# A helical minibinder against UreE

Target, urease accessory protein UreE from Rhodobacterales: MSAPQLTARAYHGHAHDDTPREQVTLDYDARFLRRKVLTCDSGARLLVDLPQTTSLDHGGVLCLEGGGEVLVVAAPEPLLEVRAVSLNRVAWHIGNRHTPCQIEDDRLLIQRDHVIKAMLAHLGADVVEVTEPFTPEGGAYGHGRTHAHDHGHTHHTGEGHSHHHGHGHGHDHGHSHDHGHSHDH

Starting binder, 93 residues: GVKLSPDNEFEAERRFRWVKASERIERFFTEAKKLIRFVMEAGKGQDGEDELQDIWKRFFEVRRRYRAGELSREDAVDQVRALLRRVRDLLNQ

A model of the two together, with the target as the first chain:
């Protein structure tokens, strides 16, 4: 294979140029990288070499040496669409599992996960399989979806937050499975 | 090596336990992916970043090969476990 024809060493979260020189289409997991050779949608080979591991957002750009920008486009990918009467509470439970979540006014999107799907169905949510671009909350910064700031859940640098209630696995306060709060009257 | 804060070390260890408790292979893949990504985000900018990127790439190659029928369940699990040992080694340095 030939060497990459293009090189990008910088990334910006949104385009400054209405006419990108190239475009790459990547799913969510592929948009998390530091150094990699990508194939642009045209077939051109692009060396990406960033100062650190970076989450590349849909609509962001990689800045080419020699000029021009490469537009990052989120590929459609398998997701779960989640709807519920109390969507805020559902999102809170998803966040407790540190699952990237796209939050829209009337639905949530997450990557497919059988365990979370079963939990959501148990909570009474409507869960449907879809194929769509995925742009979850906080993907570029990676952390603070269910708390103000991160790092106790998907990430945080704050103190104590990561510990919310400290149970390690399976202990959530509002929810005890092994027990008979069952209403076996 | 990758140095994590005490809170992030606790969270990483919790995620290692979730991976170990996973009995179905797709759940195992999901939890392994989440763990690797957590360590990468919490440790970005540190000396172990390039090795973590290699681990990330190899994880997806193992999963792809398994889903394509090119690896048995046992071989895929063994290969992902080897990747997770590399993650743990980075955390212990």
């Amino acid at each position: 294979m030939s060497a990459p024809q293009l090189t990008a060493r910088a990334y910006h979260g949104h385009a400054h140029d209405d006419t990108p020189r190239e475009q790459v289409t990547l799913d969510y997991d592929a948009r998390f990288l530091r150094r990699k050779v990508l194939t642009c949608d045209s077939g051109a080979r692009l060396l990406v070499d960033l100062p650190q591991t970076t989450s590349l957002d849909h609509g962001g750009v990689l800045c080419l040496e020699g000029g021009g920008e490469v537009l990052v486009v989120a590929a459609p990918e398998p997701l779960l669409e989640v709807r519920a009467v109390s969507l805020n509470r559902v999102a809170w439970h998803i966040g407790n599992r540190h699952t990237p979540c796209q939050i829209e006014d009337d639905r949530l999107l997450i990557q497919r996960d059988h365990v979370i799907k079963a939990m959501l169905a148990h909570l009474g949510a409507d869960v449907v399989e879809v194929t769509e671009p995925f742009t979850p909350e906080g993907g570029a910064y990676g952390h603070g979806r269910t708390h103000a700031h991160d790092h106790g859940h998907t990430h945080h640098t704050g103190e104590g937050h990561s510990h919310h209630h400290g149970h390690g696995h399976g202990h959530d306060h509002g929810h005890s499975h092994d027990h008979g709060h069952s209403h076996d009257h | 090596g990758v140095k994590l804060s005490p809170d992030n070390e606790f969270e990483a260890e919790r995620r290692f336990r979730w991976v170990k408790a996973s009995e179905r292979i797709e759940r195992f893949f999901t939890e392994a992916k989440k763990l690797i990504r957590f360590v990468m985000e919490a440790g970005k900018g540190q000396d172990g970043e390039d090795e973590l990127q290699d681990i990330w790439k190899r994880f997806f190659e193992v999963r792809r090969r398994y889903r394509a029928g090119e690896l048995s369940r046992e071989d895929a699990v063994d290969q992902v476990r080897a990747l997770l040992r590399r993650v743990r080694d980075l955390l212990n340095q």

The site ran from the target's Tyr28, Asp29 and Phe32 to Arg34, Arg35, Gln52 and Thr53, and included the stretches around its His98 and Val115. Binder helix 1 lay by His98, helix 2 reached from Val115 to Phe32, and helix 3 spanned Asp29 to Thr53. All structures and binding effects here were computed, not measured.

Each round made one edit to the working design, the best variant so far.

## Helix 3 and the flanks of the site

Round 1 put glycine in place of Glu49, which formed a salt bridge with target Arg34, hydrogen-bonded to Thr53 and lay against Gln52. Predicted affinity decreased sharply. No reliable bound arrangement emerged, so contacts could not be compared, but flexible glycine may have destabilized helix 3.

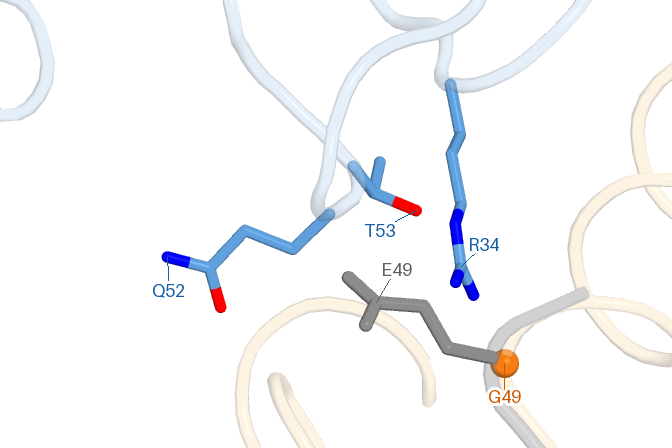
Glycine (orange) in place of Glu49 (gray), with target Arg34, Gln52 and Thr53 in blue. In every panel, a dashed line is a polar contact in that particular model; the text counts only contacts that most of the models share.

Round 2 tried histidine in place of Asp7, a helix 1 residue that grazed target Glu159 and Gly160. The edit was predicted to be harmless. The binder shifted and its Lys44 met target Thr53, but His7 held no lasting contact, suggesting a peripheral position.

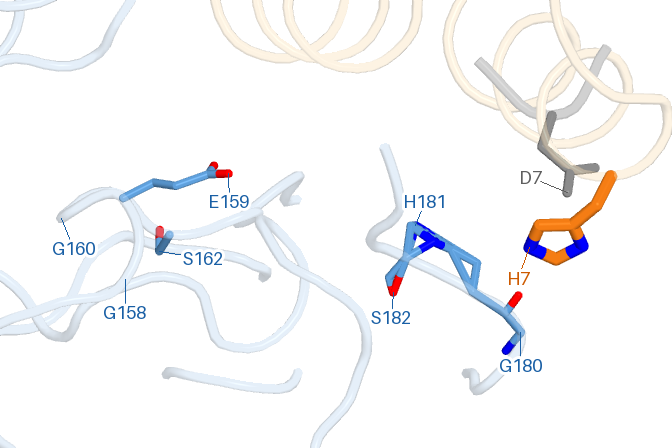
Histidine in place of Asp7, near target Glu159, Gly160 and His181.

Round 3 placed arginine in place of Phe38, which sat in helix 2 without a consistent target partner. This was predicted to impair binding severely, and no dependable complex was obtained. Interface contacts did not explain it; the ring may have supported the binder's own fold.

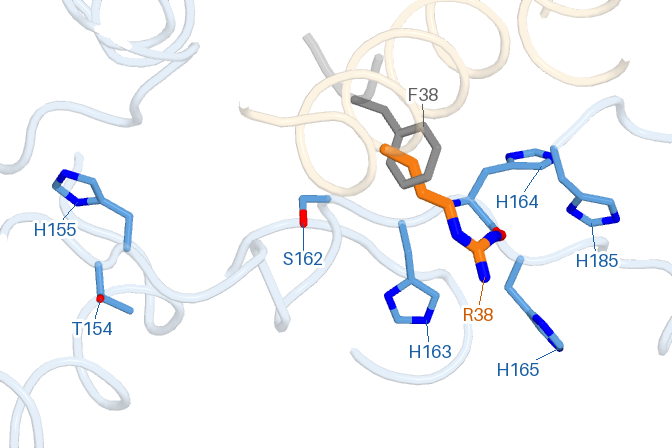
Arginine in place of Phe38, near target Thr154, His155 and Ser162 to His165.

In round 4, aspartate went in place of Arg27, whose side chain reached from helix 2 to target Val115. The modelled interface improved greatly, and the edit entered the working design. Asp27 hydrogen-bonded to target His114, and the binder moved so that its Arg24 rested on the same histidine. A short, acidic hydrogen-bond acceptor probably suited the imidazole better than a long cation did.

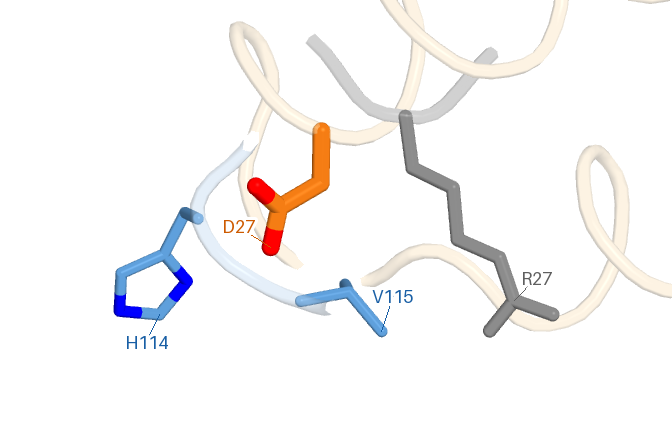
Aspartate in place of Arg27, with target His114 and Val115.

## Helix 1 and the patch around target Asp29 and Phe32

Round 5 returned to histidine in place of Asp7, which now had no regular contact with the target. Predicted affinity was essentially unchanged. His7 also stayed free, while binder Trp18 met target His179 and binder Arg15 left target His98.

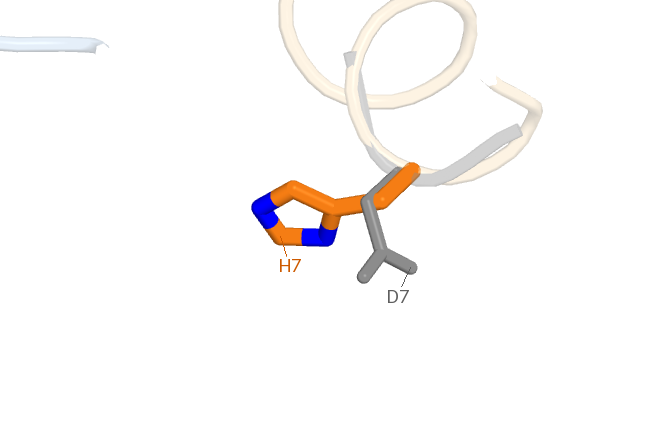
Histidine in place of Asp7, with the earlier binder overlaid on the new pose.

Round 6 put leucine in place of Lys33, which made a salt bridge to target Asp29 and a hydrogen bond to Gln111. The edit was predicted to be very harmful. Leu33 only brushed Asp29, and binder Gln53 and Trp56 lost contacts with target Leu33, Arg34 and Asp29. New links from binder Glu31 to target Arg97 and binder Lys34 to target Thr99 did not compensate. The lysine's charged tip had probably helped hold helices 2 and 3 in position.

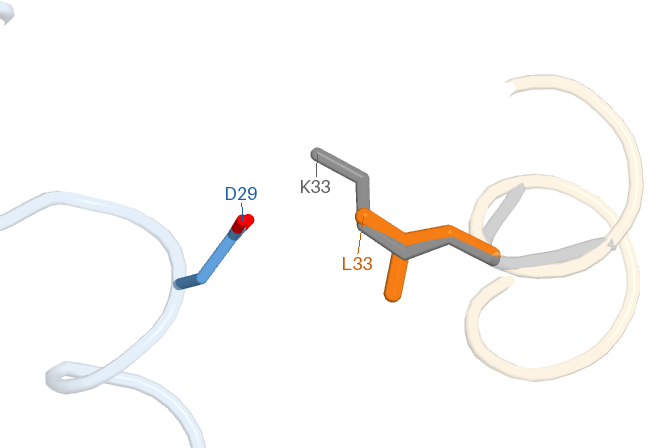
Leucine in place of Lys33, overlaid beside target Asp29.

Round 7 tested asparagine in place of Arg14, which skimmed target Asn96 and His98. The modelled interface was about as good as before. Asn14 found no partner and binder Arg15 slipped off His98, apparently at little cost.

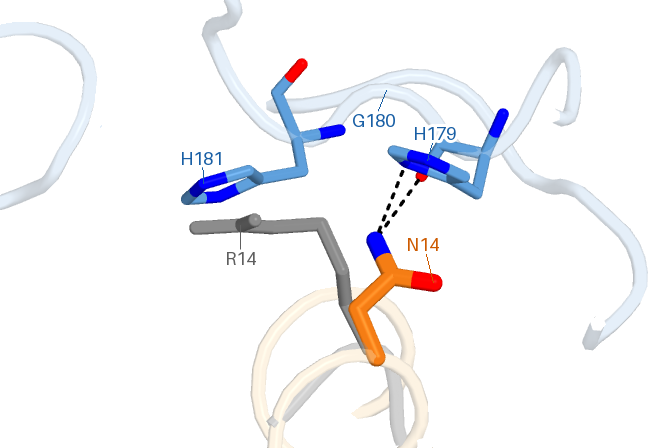
Asparagine in place of Arg14, overlaid near target His179, Gly180 and His181.

Round 8 set tyrosine in place of Glu49, still engaged with target Arg34, Gln52 and Thr53. A large decrease in predicted affinity followed. Tyr49 touched only Thr53, and binder Gln53 and Trp56 lost the same contacts as in round 6, although binder Arg15 reached the backbone of target Arg97 and binder Lys44 reached Gln52. The bulky, rigid ring may have pushed helix 3 out of position.

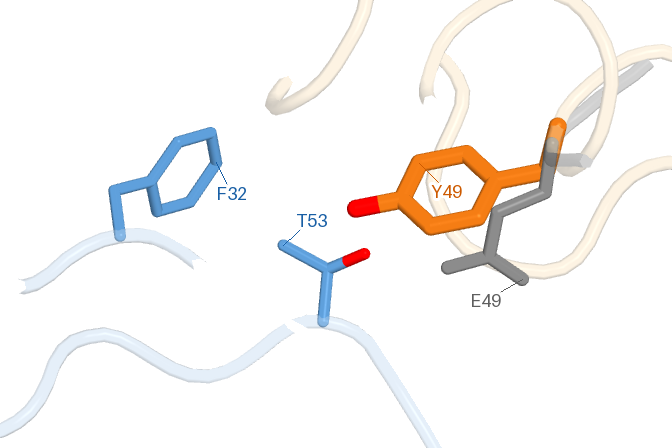
Tyrosine in place of Glu49, overlaid beside target Phe32 and Thr53.

In round 9, serine went in place of Arg14, at the fringe of target Asn96 and His98. This was predicted to be harmless. Like asparagine, serine made no lasting contact, and binder Arg15 again left His98. The long side chain at position 14 seemed dispensable.

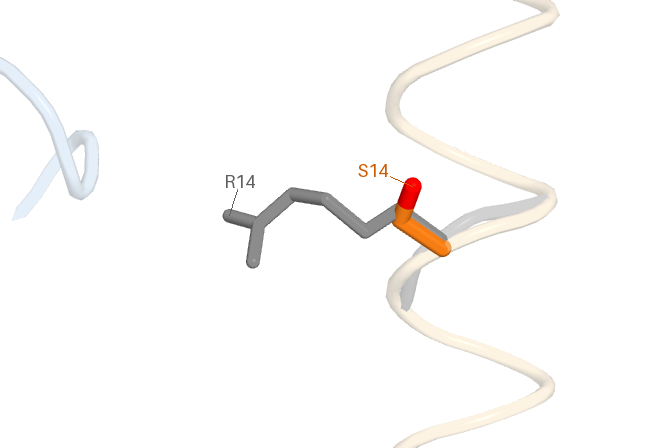
Serine in place of Arg14, with the earlier binder overlaid on the new pose.

Round 10 tried leucine in place of Arg37, which lay against target Tyr28 and Phe32 and hydrogen-bonded to the tyrosine. The modelled interface deteriorated markedly. Leu37 kept Phe32 but lost Tyr28, and binder Gln53 lost its bond to the backbone of target Arg34. Hydrophobic contact alone seemed a poor substitute for arginine's reach and hydrogen bonding.

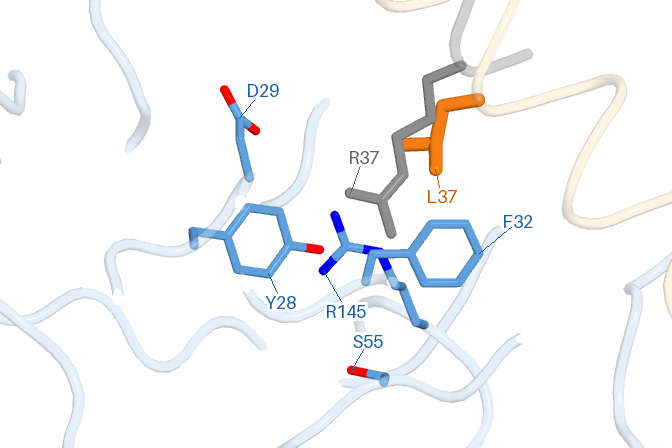
Leucine in place of Arg37, with target Tyr28, Asp29, Phe32 and Ser55.

## The target's Gln52 and His98 loops

Round 11 put arginine in place of Gly45, a binder loop residue just within reach of target Gln52. Predicted affinity held level. Arg45 lay along Gln52 and hydrogen-bonded to it, while binder Arg15 lost target His98. The two changes may have offset each other, or both mattered little.

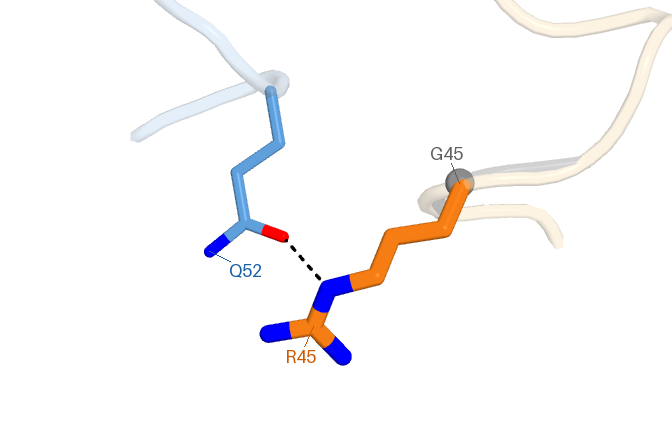
Arginine in place of Gly45, overlaid beside target Gln52.

Round 12 tested methionine in place of Arg15, which rested on target His98. The edit was predicted to improve binding and joined Asp27 in the working design. Met15 kept that contact, binder Trp18 also settled on His98, and binder Lys34 packed against and hydrogen-bonded to target Thr99. An uncharged, flexible side chain may have fitted better against this loop, which carried the positive Arg97.

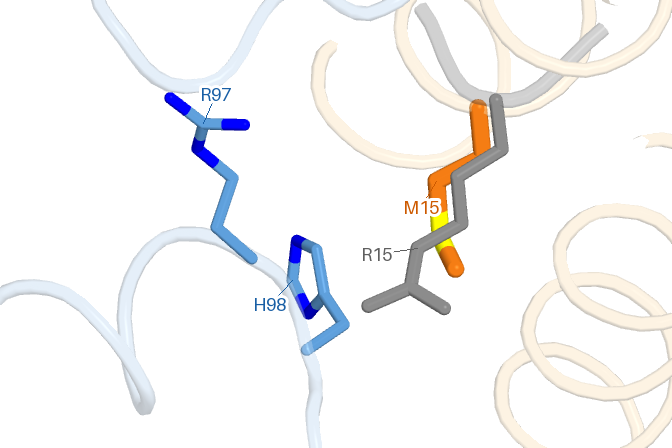
Methionine in place of Arg15, with target Arg97 and His98.

Round 13 set lysine in place of Ala21, a helix 1 residue with no persistent target contact. The edit was predicted to be neutral. Lys21 likewise found no partner, and a shift that brought binder Lys34 near the similarly charged target Arg97 appeared tolerable.

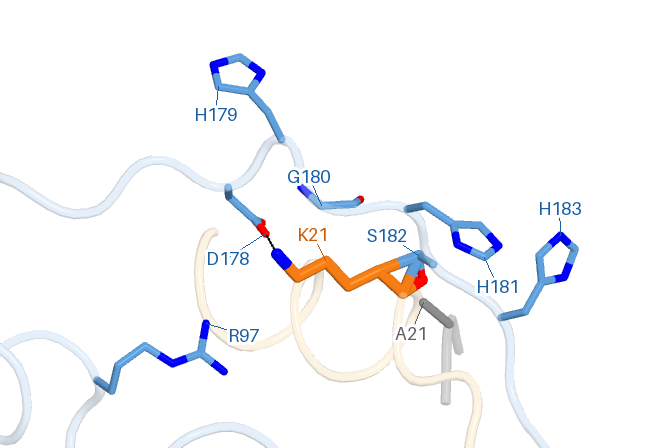
Lysine in place of Ala21, near target Arg97 and Asp178 to His183.

In round 14, proline went in place of Glu23, in the loop before helix 2 and without a regular target partner. Predicted affinity decreased. Pro23 gained no contact, and binder Lys34 again approached target Arg97. Since round 13 had tolerated that approach, proline's restriction of the loop backbone was the likelier cause.

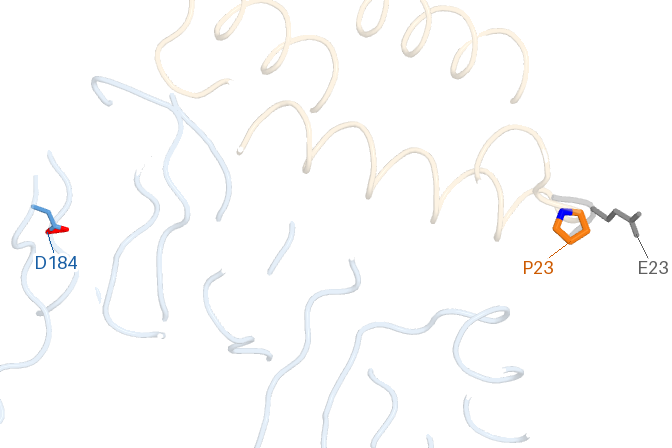
Proline in place of Glu23, near target Asp184.

Round 15 tried methionine in place of Glu49, which retained its salt bridge to target Arg34 and hydrogen bonds to Thr53. Predicted affinity barely moved. Yet Met49 held no stable contact, and binder Asp50 lost its salt bridge to target Arg35, so contacts did not explain the result. Methionine favors helices and is slimmer than tyrosine, hinting that the earlier losses here reflected backbone stability or shape more than charge. The working design had also changed since those rounds.

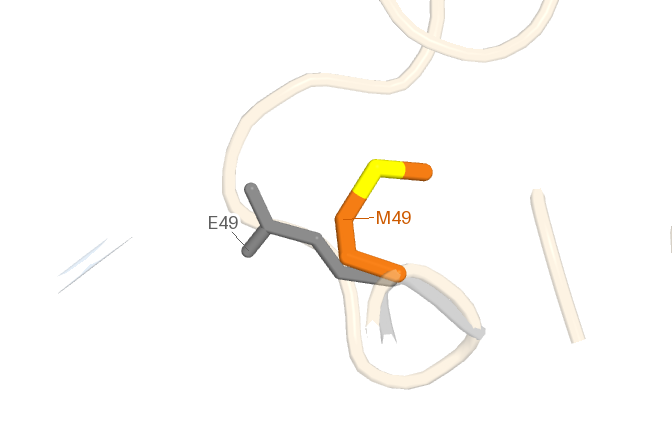
Methionine in place of Glu49, with the earlier binder overlaid on the new pose.

Round 16 put arginine in place of Lys44, a loop residue leaning on target Thr53. This was predicted to neither improve nor impair binding. Arg44 touched both Gln52 and Thr53, and binder Arg14 hydrogen-bonded to target Asn96. Either long, basic side chain seemed to serve.

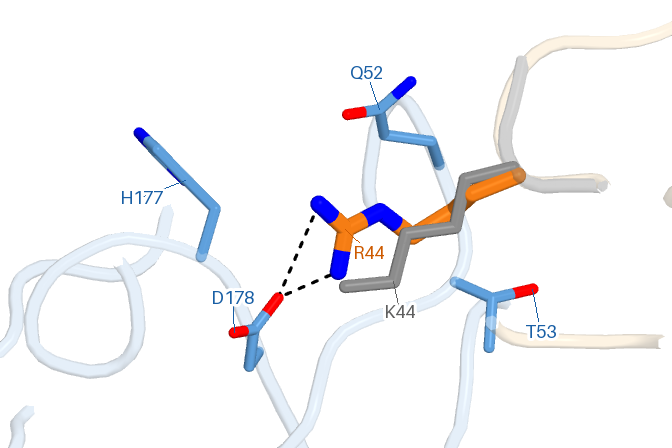
Arginine in place of Lys44, with target Gln52, Thr53, His177 and Asp178.

## The whole interface

The best design carried aspartate in place of Arg27 and methionine in place of Arg15. Its interface was modelled with confidence, and its predicted binding was far better than that of the start.

Its sequence: GVKLSPDNEFEAERMFRWVKASERIEDFFTEAKKLIRFVMEAGKGQDGEDELQDIWKRFFEVRRRYRAGELSREDAVDQVRALLRRVRDLLNQ

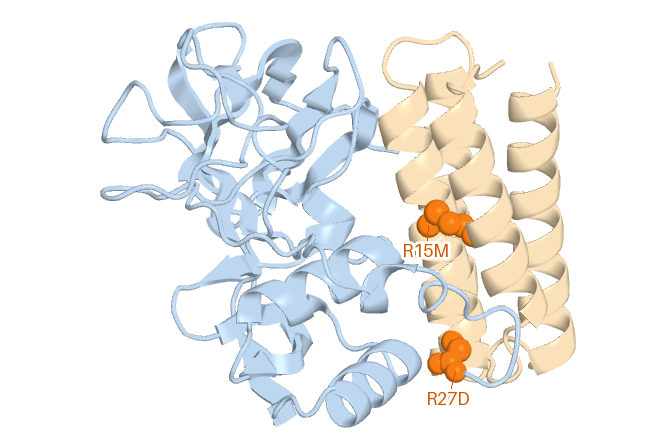
The whole complex, with the target pale blue, the binder pale orange, and binder Met15 and Asp27 as orange spheres.

The predictions favored long, basic side chains in the middle of helix 2: Lys33 for target Asp29 and Gln111, and Arg37 for target Tyr28 and Phe32. They preferred a short acid at position 27, facing target His114, and uncharged methionine at 15, against target His98. Binder Phe38, which also touched His98 in the best design, was worth keeping.

On helix 3, position 49 accepted glutamate or methionine, though only glutamate engaged target Arg34 and Thr53. Binder Asp50, Gln53, Trp56 and Phe60 covered the target's Asp29 to Arg35 stretch, but were never edited, so their individual importance remained untested.

The predictions argued against leucine at 33 or 37, arginine at 38, glycine or tyrosine at 49 and, less strongly, proline at 23. The edits at 7, 14, 21, 44 and 45 left predicted affinity about the same, even where they added contacts.